Tuning a minibinder against a deazaflavin-dependent oxidoreductase

The target is a nitroreductase family deazaflavin-dependent oxidoreductase from Candidatus Binatus sp.

Target sequence, possibly one domain of the protein: MASKSFKRLRRVGDRQTLRLTHYGRKTGRPYDVTIWYLVDDDRLYLVSANAARNWVRNVKVRPAISLRVGDEVFDGNVRAITDAQEREKVNRLVERKYWFVIPILRLGRLLRLGRFFASIGIIRDNSIAFEVILADD

Starting binder: PLLSPAPIEFVLRDPGSLIRLLRDQRQQAREDERNDDDDDGNGGANNYDYSDESIRRASQAILQPLRAQQQQQQQ

In silico complex, binder last:
Amino acid sequence: MASKSFKRLRRVGDRQTLRLTHYGRKTGRPYDVTIWYLVDDDRLYLVSANAARNWVRNVKVRPAISLRVGDEVFDGNVRAITDAQEREKVNRLVERKYWFVIPILRLGRLLRLGRFFASIGIIRDNSIAFEVILADD
Amino acid sequence: PLLSPAPIEFVLRDPGSLIRLLRDQRQQAREDERNDDDDDGNGGANNYDYSDESIRRASQAILQPLRAQQQQQQQ
Repeated sequence: MASKSFKRLRRVGDRQTLRLTHYGRKTGRPYDVTIWYLVDDDRLYLVSANAARNWVRNVKVRPAISLRVGDEVFDGNVRAITDAQEREKVNRLVERKYWFVIPILRLGRLLRLGRFFASIGIIRDNSIAFEVILADD
Repeated sequence: PLLSPAPIEFVLRDPGSLIRLLRDQRQQAREDERNDDDDDGNGGANNYDYSDESIRRASQAILQPLRAQQQQQQQ
């Protein structure tokens, strides 16, 4: 049985990205960023190809967040995914949802485009994932 | 082969999708860079290459070997 919040998320439909509001680890100020996300089995995940992102640093210290998906806003808390089996599940979800991106990034490694990808914020083998525990409506 | 056939066909049929992907990643990096909550010694100093010319060069570098792989798979 899905929560009321998760049923509302499903009615919005699948999108490529969401808008995350995260809170500064020192100041508590709100910041917004557009990021990748995944939905599976009434679970919501956030992922980054670069664990050095500011939003990642902030949510590790202040896990309370808000999300905007389409026109709907959700509140919740993140937890880092550290279990190897759970992380592998999330990796498969990323490959399914963003199916053409991962092969292009692999090709870029073979072509030694790593500096170019880094210049636009893409760092291979430095990814991280969180689960979002949505606040109940 | 460098990639499986379906992503190759998608990108070669619509090379604009590759450019949009790279631009979206550039935009995500720009947004995140401006959200630095740290003091001076650590934030705001990253100078990601944001030029459209760099995006076009990278897209061409990616497309060339994809076309070569597609020709090999069609032989």

Every structure and every change in binding described here is a computed prediction, not a measurement.

Round 1 makes the replacement D49S, which scores level with the starting design, so the parent sequence (the best so far) is unchanged. Binder Asp49, in a loop, forms a backbone-to-backbone hydrogen bond with target Ser119. Such a bond may not need a particular side chain, though the variant cannot be placed reliably enough to check.

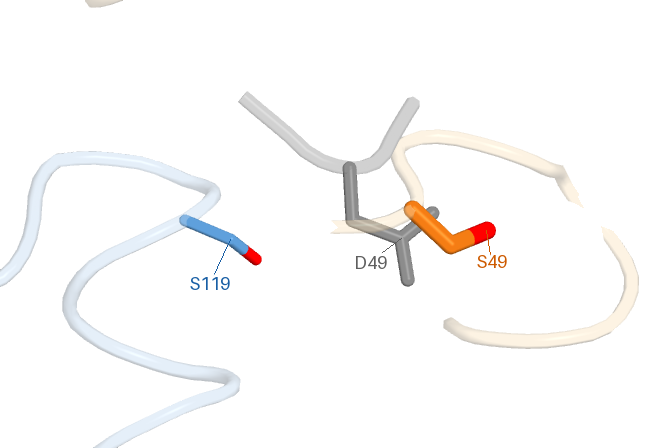
D49S beside target Ser119, with the old side chain in gray, the new one in orange and target residues in blue. Each close-up shows one of several predicted models, with close polar atoms joined by dashes; the text goes by what most predictions agree on, which may be fewer bonds.

Round 2, A29G/Y48L/I55M, is disfavored by the calculation and dropped. Binder Tyr48 rests against target Ser119 and Gly121, and binder Ile55 against target Phe116, while Ala29 in binder helix 2 only grazes the surface. The variant's placement is uncertain; disturbed packing or a helix loosened by glycine could be responsible.

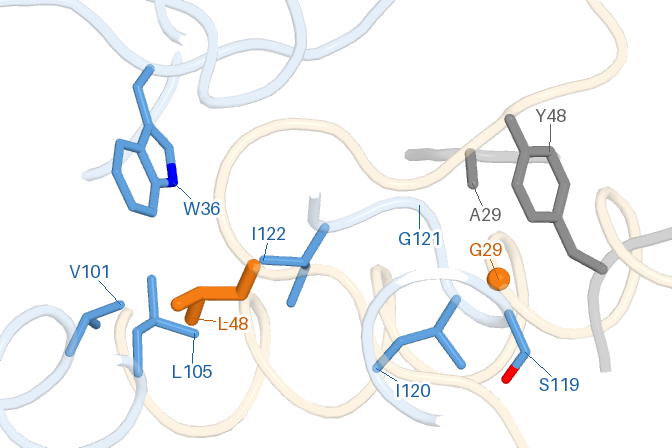
Y48L and A29G overlaid on the parent pose, near target Ser119, Ile120, Gly121 and Ile122.

Round 3 tries L21P, which is predicted to bind more weakly. Binder Leu21, in helix 2, touches target Val101. No dependable pose emerges, but proline cannot donate a backbone hydrogen bond and probably distorts the helix.

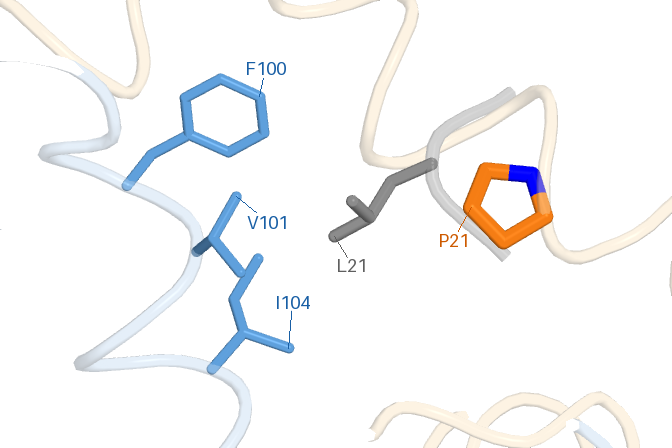
L21P overlaid on the parent pose, with target Phe100, Val101 and Ile104.

In round 4, L3K/A6R/E31G scores below the parent sequence. Binder Glu31 forms a salt bridge with target Arg19 and a hydrogen bond to the backbone of target Thr34. Binder Leu3 meets target Pro103, and binder Ala6 skims target Trp99. Glycine cannot supply the salt bridge, but with three replacements and an unresolved pose, the cause stays open.

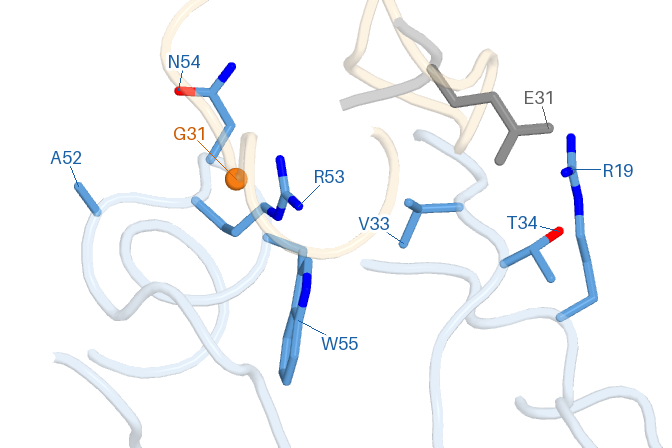
E31G overlaid on the parent pose, near target Arg19, Val33 and Thr34.

Round 5, D32I, is expected to hurt. Binder Asp32, in helix 2, lies against target Arg53 and Asn54 and hydrogen-bonds to the backbone of target Asn54 and Trp55. The variant has no trustworthy pose, but isoleucine's side chain cannot accept those bonds, a likely reason for the loss.

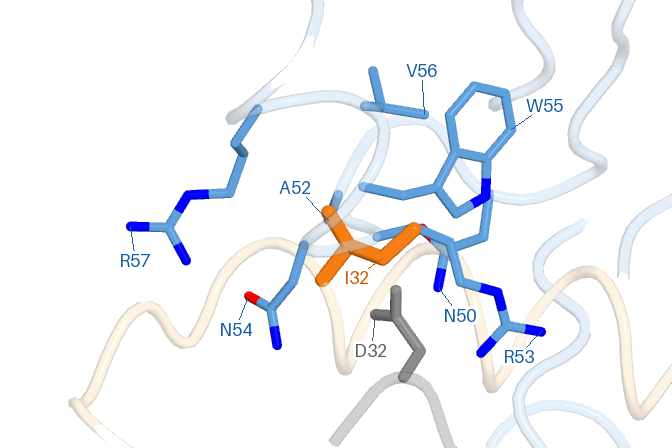
D32I overlaid on the parent pose, near target Arg53, Asn54 and Trp55.

Round 6 combines D32R/N35L/N42W and is predicted to be damaging, leaving the starting design as parent. Binder Asn35 touches target Tyr31 and bonds to the backbone of the target's Asp32; binder Asn42 has no steady partner. The new arrangement is unclear, but losing polar bonds and bringing arginine near target Arg53 could both be costly.

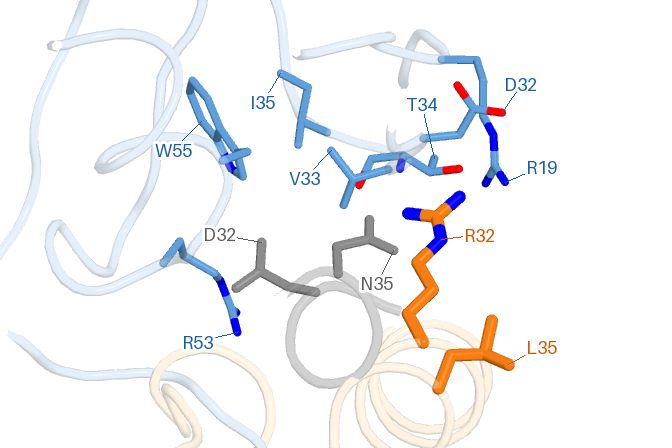
D32R and N35L overlaid on the parent pose, near target Asp32, Thr34, Arg53 and Trp55.

Round 7, F10Y/P65Y, is predicted to bind more tightly and becomes the parent sequence. In binder helix 1, Tyr10 lies against target Trp99 and Phe100, as phenylalanine did. In helix 3, Tyr65 keeps proline's contact with target Leu111 and also reaches target Leu107. Fuller coverage of these leucines may explain the gain, although neither replacement is tested alone.

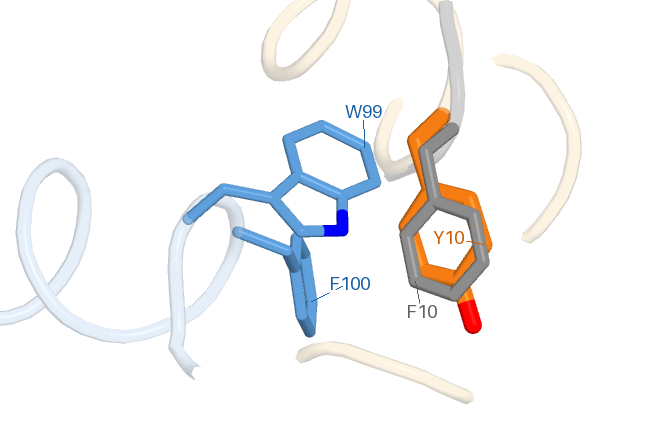
F10Y with target Trp99 and Phe100.

Round 8, L22E/E33N/D38W, scores far below the parent sequence. Binder Leu22 sits against target Phe116 and Phe117, binder Asp38 pairs with target Lys26, and binder Glu33 only brushes target Asn54. The variant cannot be positioned with confidence. Putting a charge against aromatic rings and removing a salt bridge are both plausible causes.

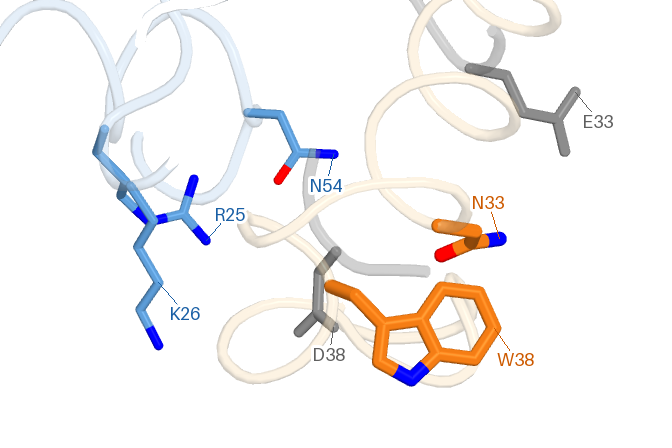
D38W and E33N with target Arg25, Lys26 and Asn54.

Round 9 makes Y65F, which is predicted to be tolerated but is not kept. Either ring covers target Leu107 and Leu111, suggesting that the hydroxyl adds little.

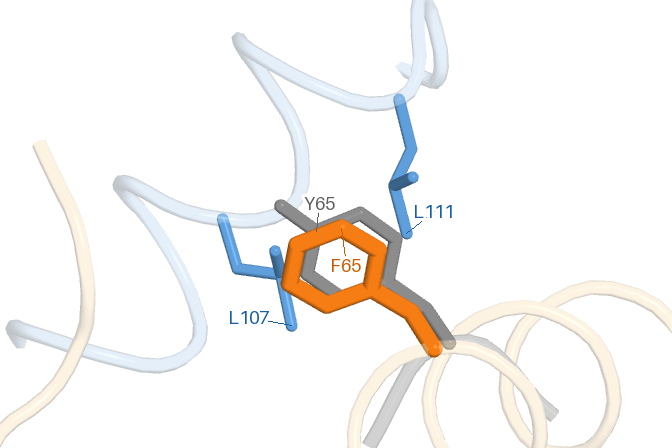
Y65F with target Leu107 and Leu111.

In round 10, Y10F/E31D/D36N scores about the same as the parent sequence, which stands. Binder Phe10 keeps the same aromatic partners, and the shorter Asp31 still reaches target Arg19 and the backbone of target Thr34. Binder position 36 trades a salt bridge with target Arg25 for contact with target Asn54, so that bridge seems dispensable here.

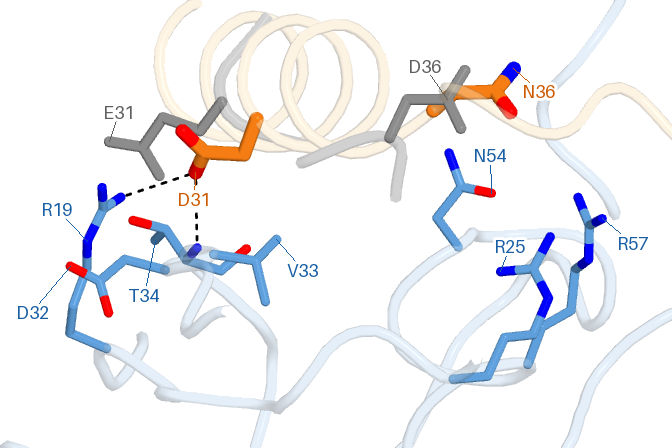
E31D and D36N near target Arg19, Arg25, Thr34 and Asn54.

Round 11, A58V/A61V, is expected neither to help nor to hurt and is set aside. In binder helix 3, position 58 keeps target Leu113 and exchanges target Phe117 for Phe116, while position 61 loses Leu113. The extra bulk appears to rearrange packing without improving it.

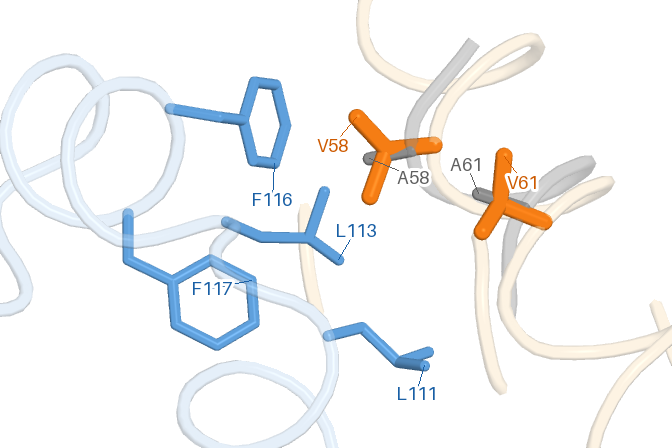
A58V and A61V with target Leu111, Leu113, Phe116 and Phe117.

Round 12 tries L3M/Y10F, which is predicted to be neutral and is not adopted. Binder Met3, in the opening loop, keeps target Pro103 and adds target Ile104 without evident benefit. Binder Phe10 again meets target Trp99 and Phe100, so either aromatic residue seems to serve.

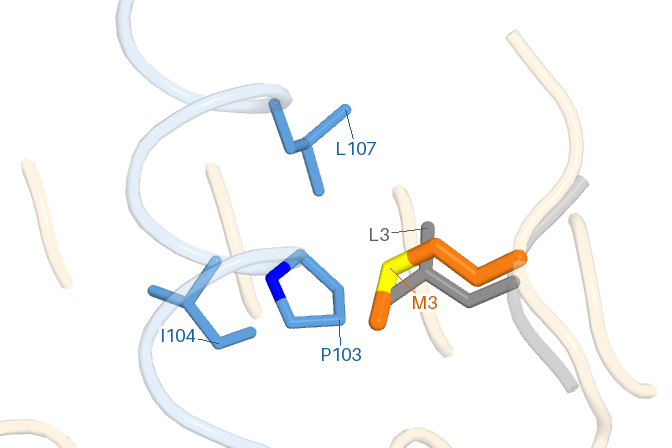
L3M with target Pro103, Ile104 and Leu107.

Round 13, D24E/R26M/A29E, is favored by the calculation and carried forward. All three lie in binder helix 2. Positions 26 and 29 previously only skimmed the target; now both press on target Phe116, and Glu29 forms a salt bridge with target Arg53. Position 24 has no steady contact before or after. The additions may outweigh contacts lost elsewhere on this helix, but their shares cannot be separated.

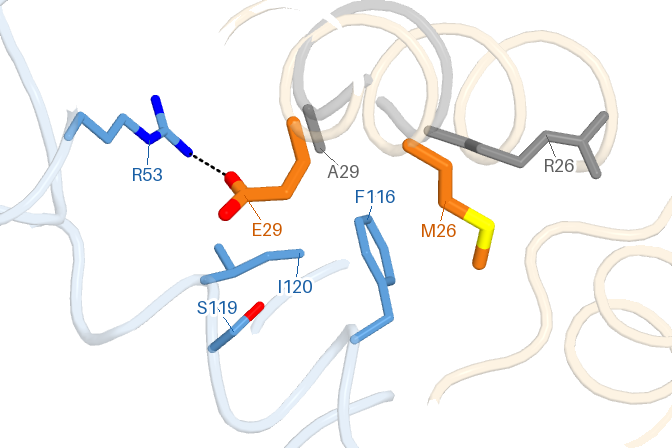
A29E and R26M with target Arg53, Phe116, Ser119 and Ile120.

Round 14, L2M, scores on a par with the parent sequence and is not retained. Binder Leu2 touches target Leu110, whereas methionine finds no steady partner, so this contact near the chain's end probably matters little.

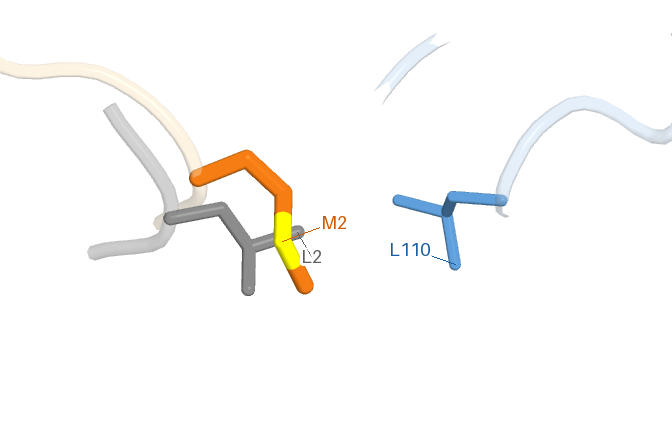
L2M with target Leu110.

Round 15 makes L21A, which scores above the parent sequence and replaces it. Binder Leu21 contacts target Phe100, Val101 and Ile104, a patch that alanine hardly reaches in this model. However, binder Ser17 now meets target Phe100, and binder Leu22 meets target Ile104. A small residue that, unlike proline, suits a helix may let its neighbors settle closer.

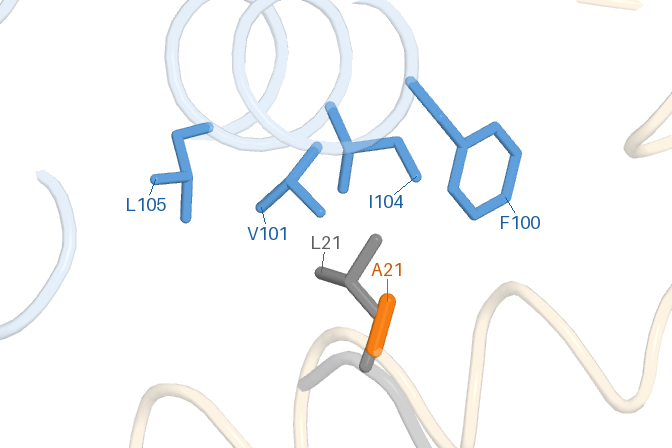
L21A with target Phe100, Val101, Ile104 and Leu105.

In round 16, L22Q/E31S/N47D is strongly disfavored by the calculation and discarded. Binder Leu22, against target Ile104 and Phe117, turns polar, and binder Glu31 loses the charge that pairs with target Arg19. Binder Asn47 only grazes target Arg115. Without a reliable pose, the first two replacements are the likelier culprits, though neither is isolated.

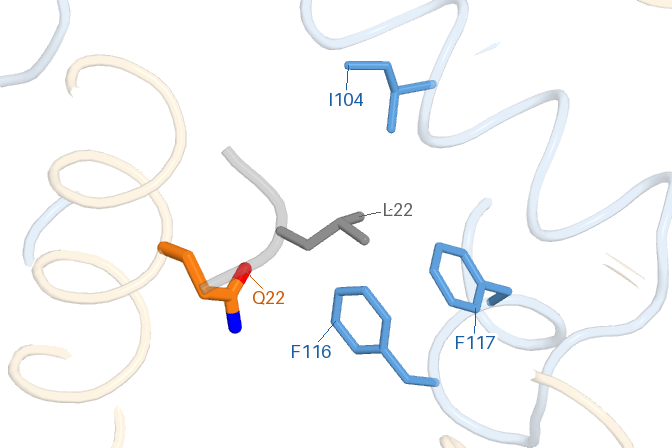
L22Q overlaid on the parent pose, with target Ile104, Phe116 and Phe117.

Round 17, M26R/Q28I/E29A, is predicted to be advantageous and gives the new parent sequence, restoring two starting residues. Binder Arg26 keeps contact with target Phe116, binder Ile28 touches target Thr34 as glutamine did, and binder Ala29 gives up the bridge to target Arg53. These local contacts do not explain the gain. New hydrophobic packing farther away, by binder Leu3, Pro7 and Val11, may contribute.

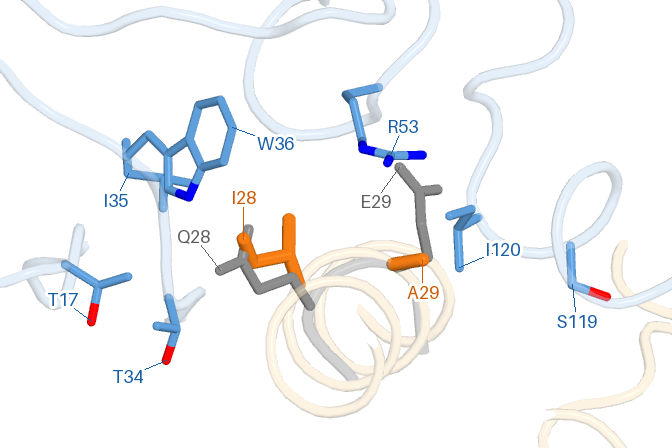
Q28I and E29A near target Thr34, Arg53, Ser119 and Ile120.

Round 18, P7V, is expected to help and is kept. Binder Val7 lies against target Trp99 and Phe100, just as proline did, and binder Gln25 gains contact with target Phe116. Valine may fit the rings better or relax helix 1, but the contacts leave this undecided.

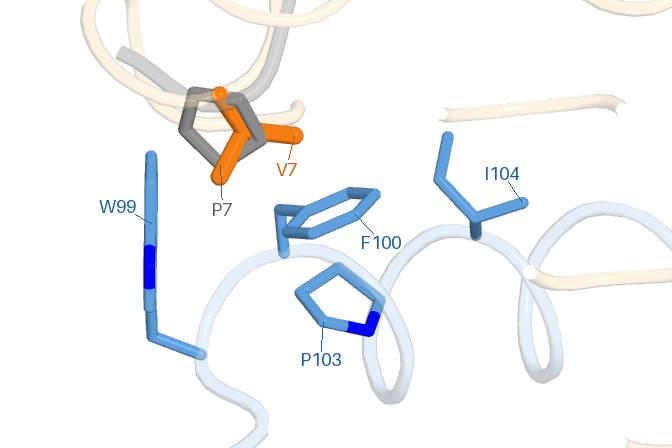
P7V with target Trp99, Phe100, Pro103 and Ile104.

Round 19, Q27Y/E33N/I62M, is predicted to bind more weakly and is dropped. Binder Gln27 hydrogen-bonds to target Thr34, which tyrosine scarcely touches, and binder position 33 stays peripheral. Binder Met62 keeps target Ile104 and Leu113 and adds target Leu107 and Phe117. The lost hydrogen bond may outweigh the extra packing, or methionine may itself fit less well.

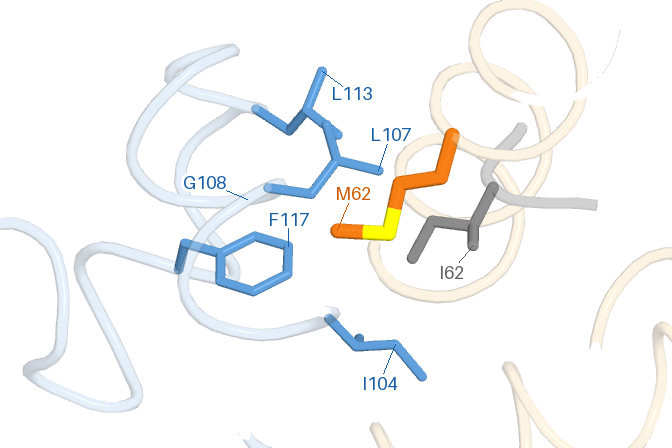
I62M near target Ile104, Leu107, Leu113 and Phe117.

The best design comes from round 18. It carries P7V/F10Y/L21A/D24E/Q28I/P65Y, scores far above the start and has a confidently predicted interface.

Final binder: PLLSPAVIEYVLRDPGSLIRALREQRQIAREDERNDDDDDGNGGANNYDYSDESIRRASQAILQYLRAQQQQQQQ

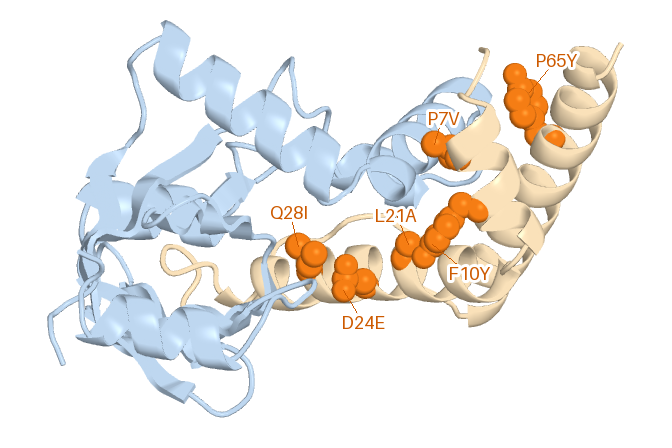
The whole final complex, with the target in pale blue, the binder in pale orange and side chains that differ from the start as orange spheres.

The predictions favor a binder that covers a hydrophobic surface and holds a polar one. On the hydrophobic side, they favor valine at binder position 7 and an aromatic ring at 10 against target Trp99 and Phe100, and another ring at 65 over target Leu107 and Leu111. Tyrosine and phenylalanine appear interchangeable at both aromatic positions. Binder position 21 does best with small alanine, while leucine at 22 suits target Phe116 and Phe117.

On the polar side, the favored designs keep an acid at binder position 31 for target Arg19, binder Asp32 for the backbone of target Asn54 and Trp55, and binder Gln27 for target Thr34. Binder Asn35, Asp37 and Asp38 extend this network, the last pairing with target Arg25, Lys26 and Arg57.

The predictions argue against proline at binder position 21 and isoleucine at 32. On evidence from combined replacements only, they also discourage polar residues at 22 and removing the acids at 31 and 38.